Variants of a minibinder against a bacterial ArsR family regulator

The target was a bacterial transcriptional regulator of the ArsR family, or possibly one domain of it. The site considered here was mostly helical, and combined residues near the N-terminus with a stretch much further along the chain.

Target sequence: MNKLTEVFKALSDRNRLRIVLALTKYDELCACQLTELIQVTSATASRHMGVLISAKIVESRKDGRWVFYRLCKEQSDLNALIHWVELQLRNDSAAKLDEKDLAKITSIDPEELCREQRGAKCCS

Starting sequence of the 63-residue minibinder: SRAAKRELKRIFRDFLRADDANEILGPNADDPDSDDFLIAAATSPNPANREIYRLYKRHWDAL

A model of the two together, with the target as the first chain:
Amino acid sequence: MNKLTEVFKALSDRNRLRIVLALTKYDELCACQLTELIQVTSATASRHMGVLISAKIVESRKDGRWVFYRLCKEQSDLNALIHWVELQLRNDSAAKLDEKDLAKITSIDPEELCREQRGAKCCS
Amino acid sequence: SRAAKRELKRIFRDFLRADDANEILGPNADDPDSDDFLIAAATSPNPANREIYRLYKRHWDAL
């Protein structure tokens, strides 16, 4: 079981809450898709993902050059926190915009999305 | 220990603050001596807030 303080610290950022909520809607998302959603640099997005992975909220897998992220679903205390995030943001206007943006982002060919970001971060 | 409990309380406050739309914190969010946010979470009409408070309290009691 992760220490609860580490999990609370990892979720004490608006963009990390947005990432977690996105991963409740889509089973997996790649680094390019998350970077596009939260509109930060690839380095900043990578740092956020590192924090979430260190707290064992998110796990990653490689598929060739791609890095995909998903929520860790093994811990009951984590599920309570994820449920909290979903309910806090259910009627949030910014979260509703994120849901719309994510539908558009996931409709884009991941290779094209990564190319448009001018970084090979999600492809490397 | 008292230091560990103070840190947990501070971290929980920061967690709740990360969502600016969060109704829990109220006008005294920055007062280090205020426990209003704990009372608000414990008695919130939103069951998710009550559940997250119980998780915090369980960890607090174990320290």

Every structure and every effect on binding described here was predicted by computation, not measured. Each variant carried a single mutation and was compared with the parent sequence, meaning the best design up to that point. The starting sequence was the first parent, and it could not be placed on the target with confidence.

The first variant carried D19→K, reversing a charge in binder helix 1, where the aspartate had no reliably assigned contacts. Computed binding went down. The lysine variant had no dependable pose either, so contacts could not explain the decline, and the mutation was dropped.

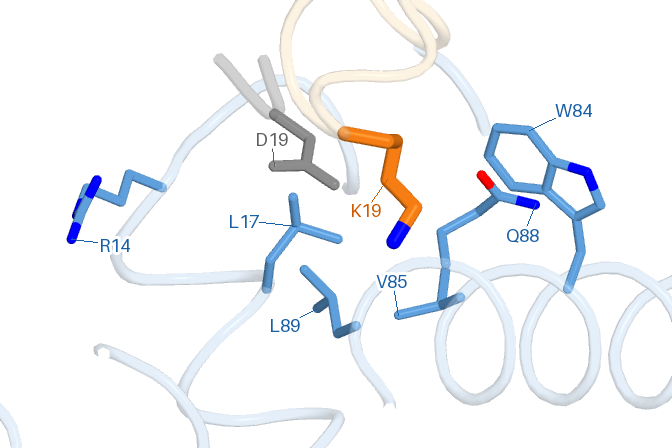
Binder mutation D19→K, with the old side chain in gray, the new one in orange, and target residues R14, L17, W84, V85, Q88 and L89 in blue. In every panel, a dashed line is a polar contact in that particular model; the discussion ignores those that don't recur across predictions.

L55→Y put a larger, aromatic side chain in binder helix 3, in place of a leucine whose partners were unknown. The mutation was predicted to impair binding and was not kept. The binder's placement stayed uncertain, which left the cause open.

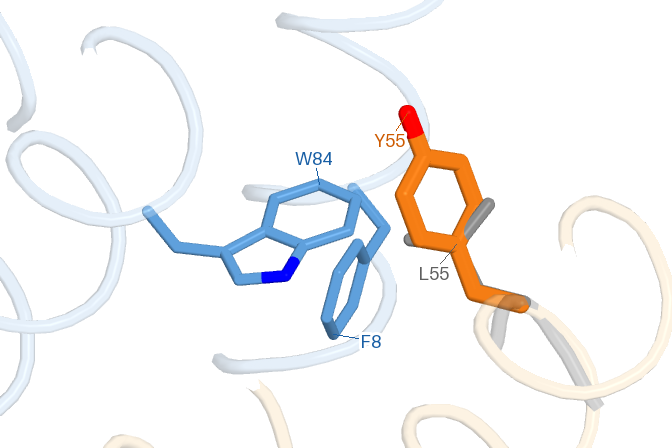
L55→Y near target F8 and W84, with the old binder laid onto the new pose.

A48→E added a negative charge to binder helix 3, at an alanine with no established contacts. Predicted binding was weaker, so the alanine stayed. The model was too uncertain to show what the glutamate faced.

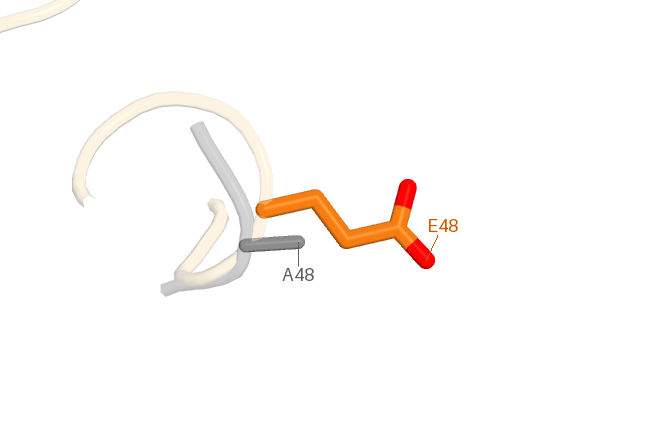
A48→E, with the old binder superimposed on the new pose and no target residue near enough to draw.

In binder helix 1, D14→H exchanged an aspartate with no known target partner for a largely neutral ring. The predicted effect was negative. No trustworthy arrangement of the chains emerged to suggest why, and the parent sequence was retained.

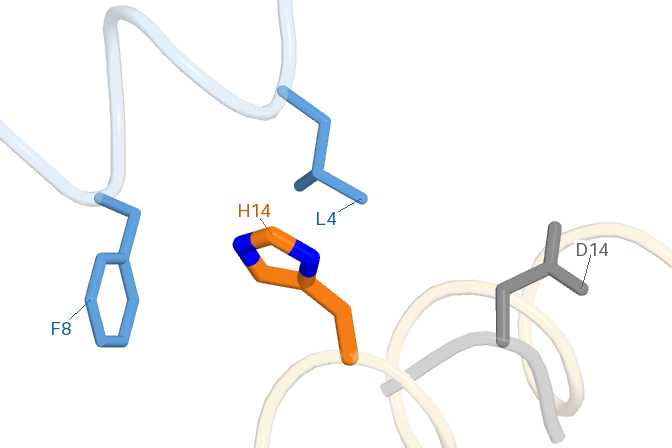
D14→H near target L4 and F8, with the old binder overlaid on the new pose.

I52→T made a side chain in binder helix 3 smaller and more polar; what the isoleucine touched was unresolved. Predicted binding was reduced, and the mutation was set aside. The loss of hydrophobic surface may have mattered, but there was no reliable pose to support that reading.

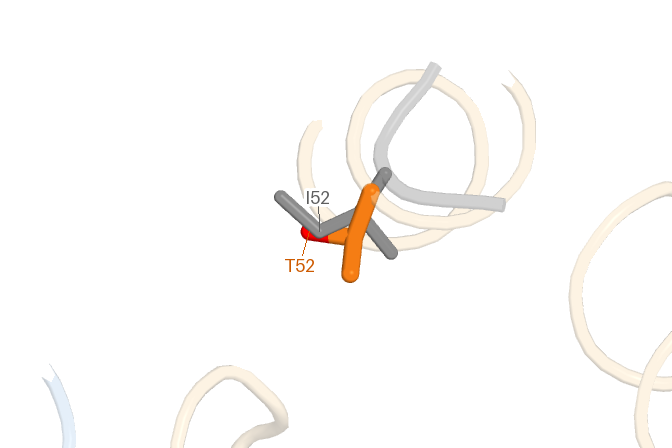
I52→T, with the old binder laid onto the new pose and no target residue within drawing range.

D19→V replaced the aspartate in binder helix 1, still without assigned contacts, with a small branched hydrocarbon. Computed binding went up by a large margin, and this variant became the parent sequence. The binder now took a confident pose, with V19 against target L17, W84, V85 and Q88. That patch was largely nonpolar, which probably explains why valine suited it better than either aspartate or lysine: burying a charge of either sign means stripping away its water at a cost.

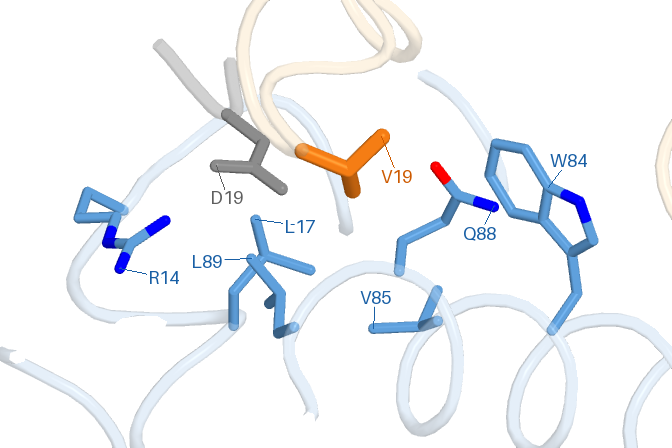
D19→V among target R14, L17, W84, V85, Q88 and L89.

I52→L moved the branch point of a side chain in binder helix 3 that, in the new parent, rested on target L81 and W84. Predicted binding was stronger, and the mutation was carried forward. L52 touched only W84. Elsewhere, binder V19 and D20 gained backbone hydrogen bonds to target Q88, while binder L16 lost contact with target W84 and binder V19 with target V85. Leucine may have let the binder settle differently, and it also favors a helix more than the beta-branched isoleucine or threonine does.

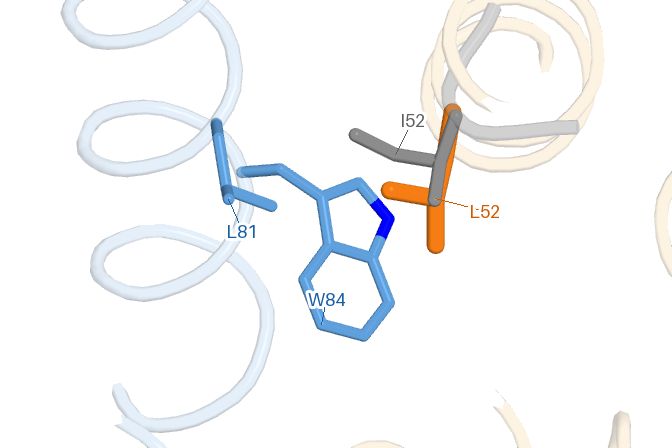
I52→L beside target L81 and W84.

I11→A trimmed a residue of binder helix 1 that lay against target T5, F8 and K9. The mutation was predicted to improve binding and joined the parent sequence. The alanine still met T5 and F8, and binder E7 now packed against target T5 and K9. Binder L16 regained target W84, although binder L55 lost target L4. A plausible reading is that the small, helix-favoring residue allowed a closer fit to the target's N-terminal helix.

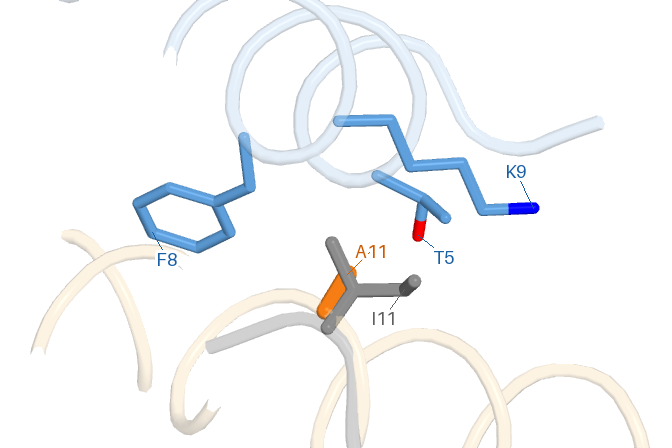
I11→A facing target T5, F8 and K9.

A21→M lengthened a binder loop residue that only grazed target W84 and Q88. Predicted binding was essentially unchanged, and the alanine was retained. Methionine made fuller contact with both residues, but the backbone hydrogen bonds from binder V19 and D20 to target Q88 disappeared, as did the contact of binder L16 with target W84. The gains and losses may have cancelled.

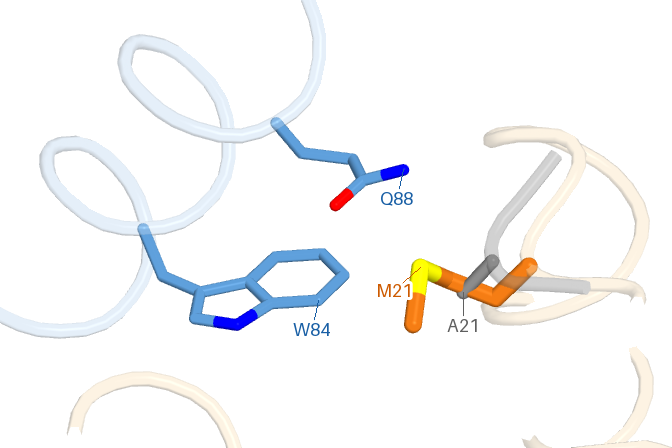
A21→M next to target W84 and Q88.

L16→W introduced a bulky ring in binder helix 1, where leucine leaned on target W84. Computed binding went down, so the parent sequence stood. The tryptophan also reached W84, and binder V19 picked up target L89, but binder V19 and D20 lost their backbone hydrogen bonds to target Q88. The ring may have displaced the end of the helix, at a cost not repaid by separating binder D20 from the like charge of target D92. Since A21→M lost the same bonds without a net penalty, they were probably not the whole explanation.

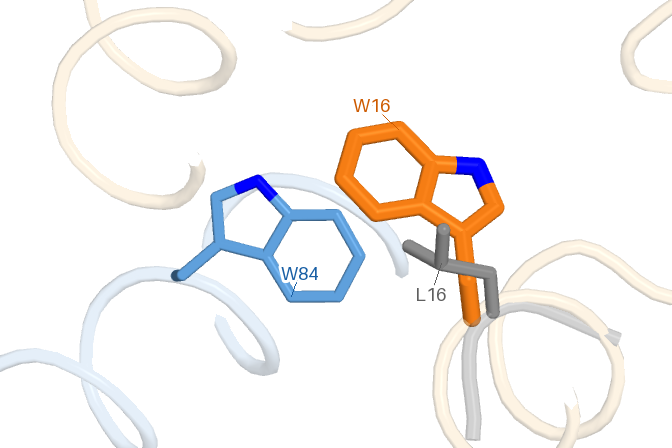
L16→W beside target W84.

F12→L removed an aromatic ring from binder helix 1 at a point of contact with target F8. The predicted effect was about neutral, and the mutation was not adopted. Leucine maintained the contact, although the backbone hydrogen bonds to target Q88 were again lost. Nonpolar bulk seemed to be enough at this position, aromatic or not.

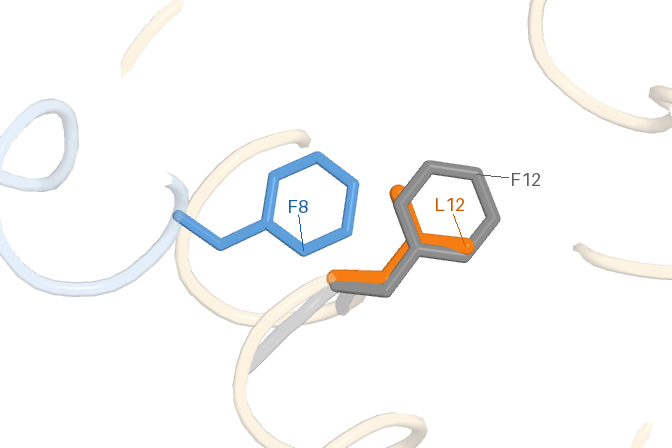
F12→L alongside target F8.

A18→S added a hydroxyl to a residue of binder helix 1 that sat against target S12. Computed binding stayed about level, and the parent kept its alanine. Serine preserved that contact and formed a hydrogen bond to the backbone of target L11. The new bond may only have made up for those that the polar groups would otherwise form with water.

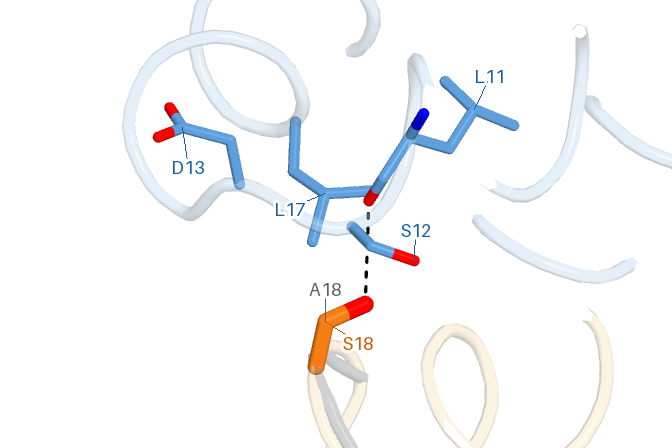
A18→S with target L11, S12, D13 and L17.

R58→W replaced an arginine in binder helix 3 that formed a salt bridge with target D77. Predicted binding hardly moved, and the variant was not taken further. The tryptophan found no lasting partner; meanwhile binder L55 gained target L4 and binder L16 lost target W84. The salt bridge apparently contributed little on balance, as is common for charge pairs exposed to water.

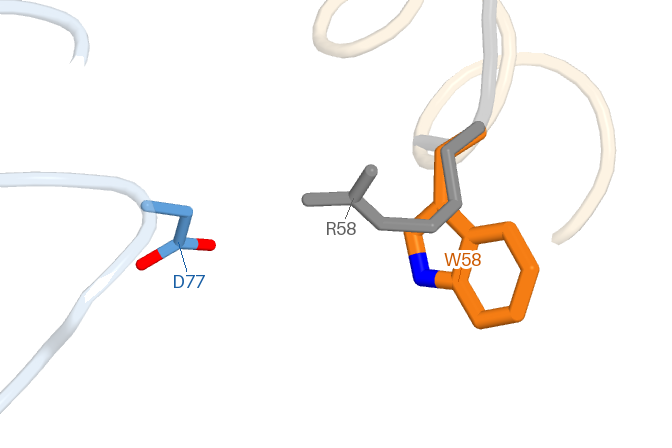
R58→W near target D77.

A18→Q placed a longer polar side chain where the binder's alanine met target S12. It was predicted neither to improve nor to impair binding appreciably, and was left out. Glutamine extended across target S12, D13 and L17. The cost of ordering a flexible side chain may have offset the broader contact.

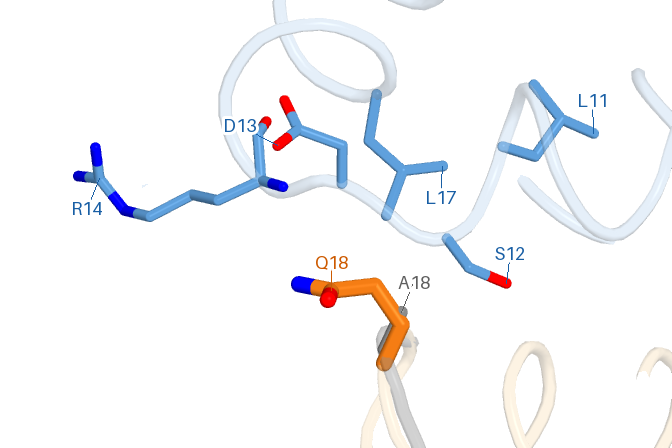
A18→Q with target L11, S12, D13, R14 and L17.

E23→D shortened an acidic residue in the binder's loop that just brushed target Q88. Predicted binding was much the same, so the glutamate remained. Aspartate made no consistent contact with the target, and binder L16 slipped off target W84. The position was probably too peripheral for this small change to matter.

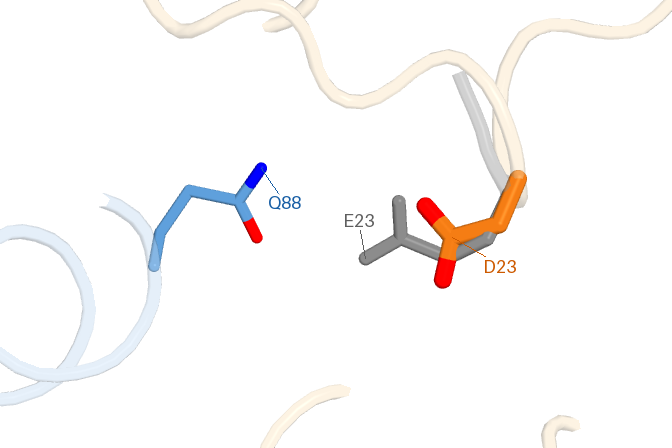
E23→D near target Q88.

R58→P put a proline into binder helix 3, in place of the arginine paired with target D77. Computed binding showed no clear change, and the parent sequence was kept. Proline did not steadily engage the target. Binder H59 lost its hydrogen bond to target D77 and binder L16 lost target W84, while binder L55 gained target L4 and L81 and binder Y56 gained target F8. Proline usually disrupts a helix, but so near the chain's end the distortion may have been limited, or balanced by the new packing.

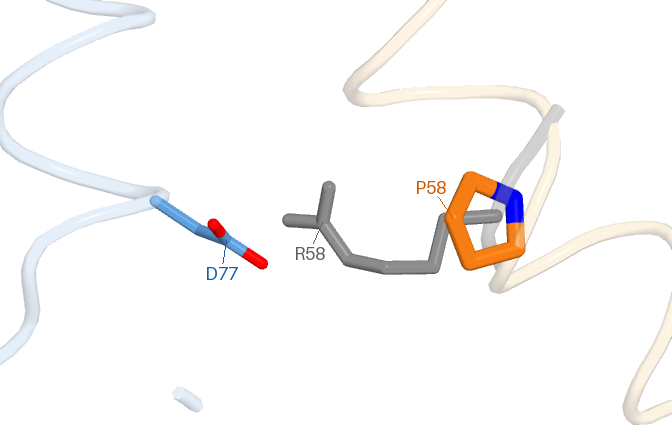
R58→P near target D77.

E7→Q neutralized a glutamate in binder helix 1 that lay against target T5 and K9 and formed a salt bridge with the lysine. The predicted effect was negligible, and the mutation was not carried forward. Glutamine kept only a glancing contact with T5, and binder L16 lost target W84. The contacts did not explain why these losses cost so little.

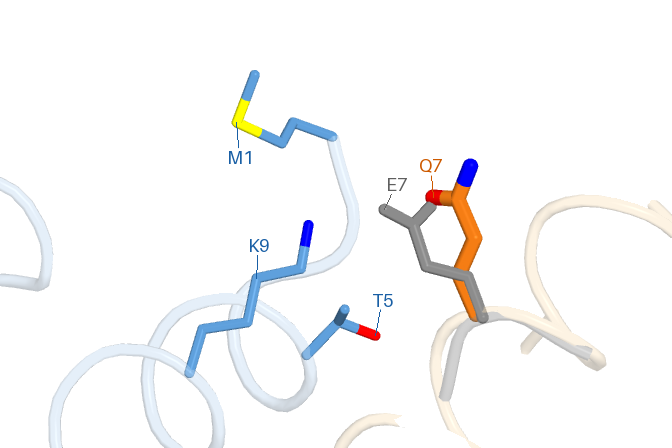
E7→Q with target M1, T5 and K9.

H59→N changed a histidine in binder helix 3 that touched target L4 and hydrogen-bonded to target D77. Predicted binding was effectively unchanged, and the histidine stayed. Asparagine held on to L4 without the hydrogen bond, while binder L55 gained target L4 and binder L16 lost target W84. Together with the variants at position 58, this suggested that the polar links to target D77 were dispensable.

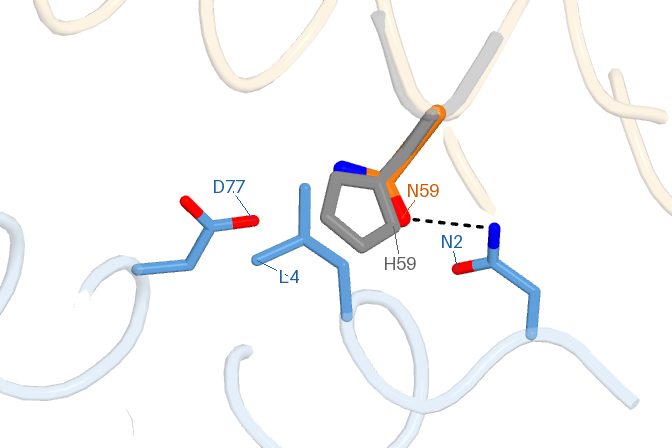
H59→N with target N2, L4 and D77.

The best design overall combined D19→V, I52→L and I11→A. Its predicted binding was far stronger than that of the starting sequence, and its interface was modelled with confidence.

Final sequence: SRAAKRELKRAFRDFLRAVDANEILGPNADDPDSDDFLIAAATSPNPANRELYRLYKRHWDAL

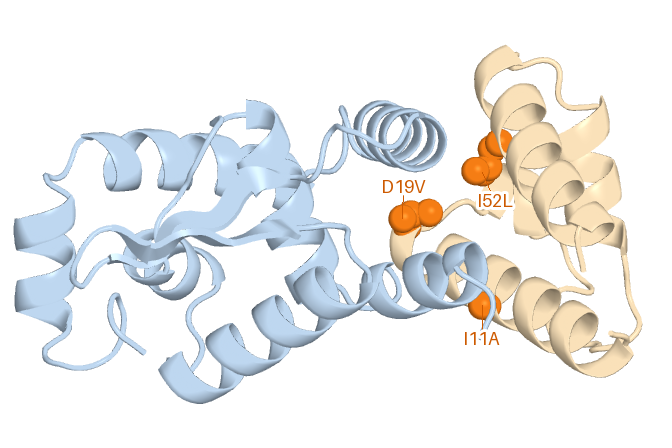
The whole final complex, with the target in pale blue, the binder in pale orange, and the side chains that differ from the start (A11, V19 and L52) as orange spheres.

The predictions favored a binder that covered the target's nonpolar surface around F8, L17 and W84 with hydrophobic side chains of fitting size. The clearest preference was at binder position 19, where a compact, uncharged valine met target L17, W84 and Q88. Leucine was preferred at binder positions 52 and 16, both against target W84, and a small alanine at position 11, against target T5 and F8. Binder position 12 accepted phenylalanine or leucine. Binder F15 spanned target F8, L11, L81, W84 and V85, binder L8 covered target L4, T5 and F8, binder D20 formed a salt bridge with target R14, and binder N49 hydrogen-bonded to target W84. None of these last positions was varied, so their importance was inferred from the model alone.

The predictions argued against a charge at binder position 19 and a very large ring at position 16. Y55, E48, H14 and T52 were also disfavored in the binder, though only in a background with no reliable pose. At binder positions 7, 18, 21, 23, 58 and 59, the mutations tried added or removed contacts with little predicted effect, which suggested that the fit of the hydrophobic center mattered more than the contacts around it.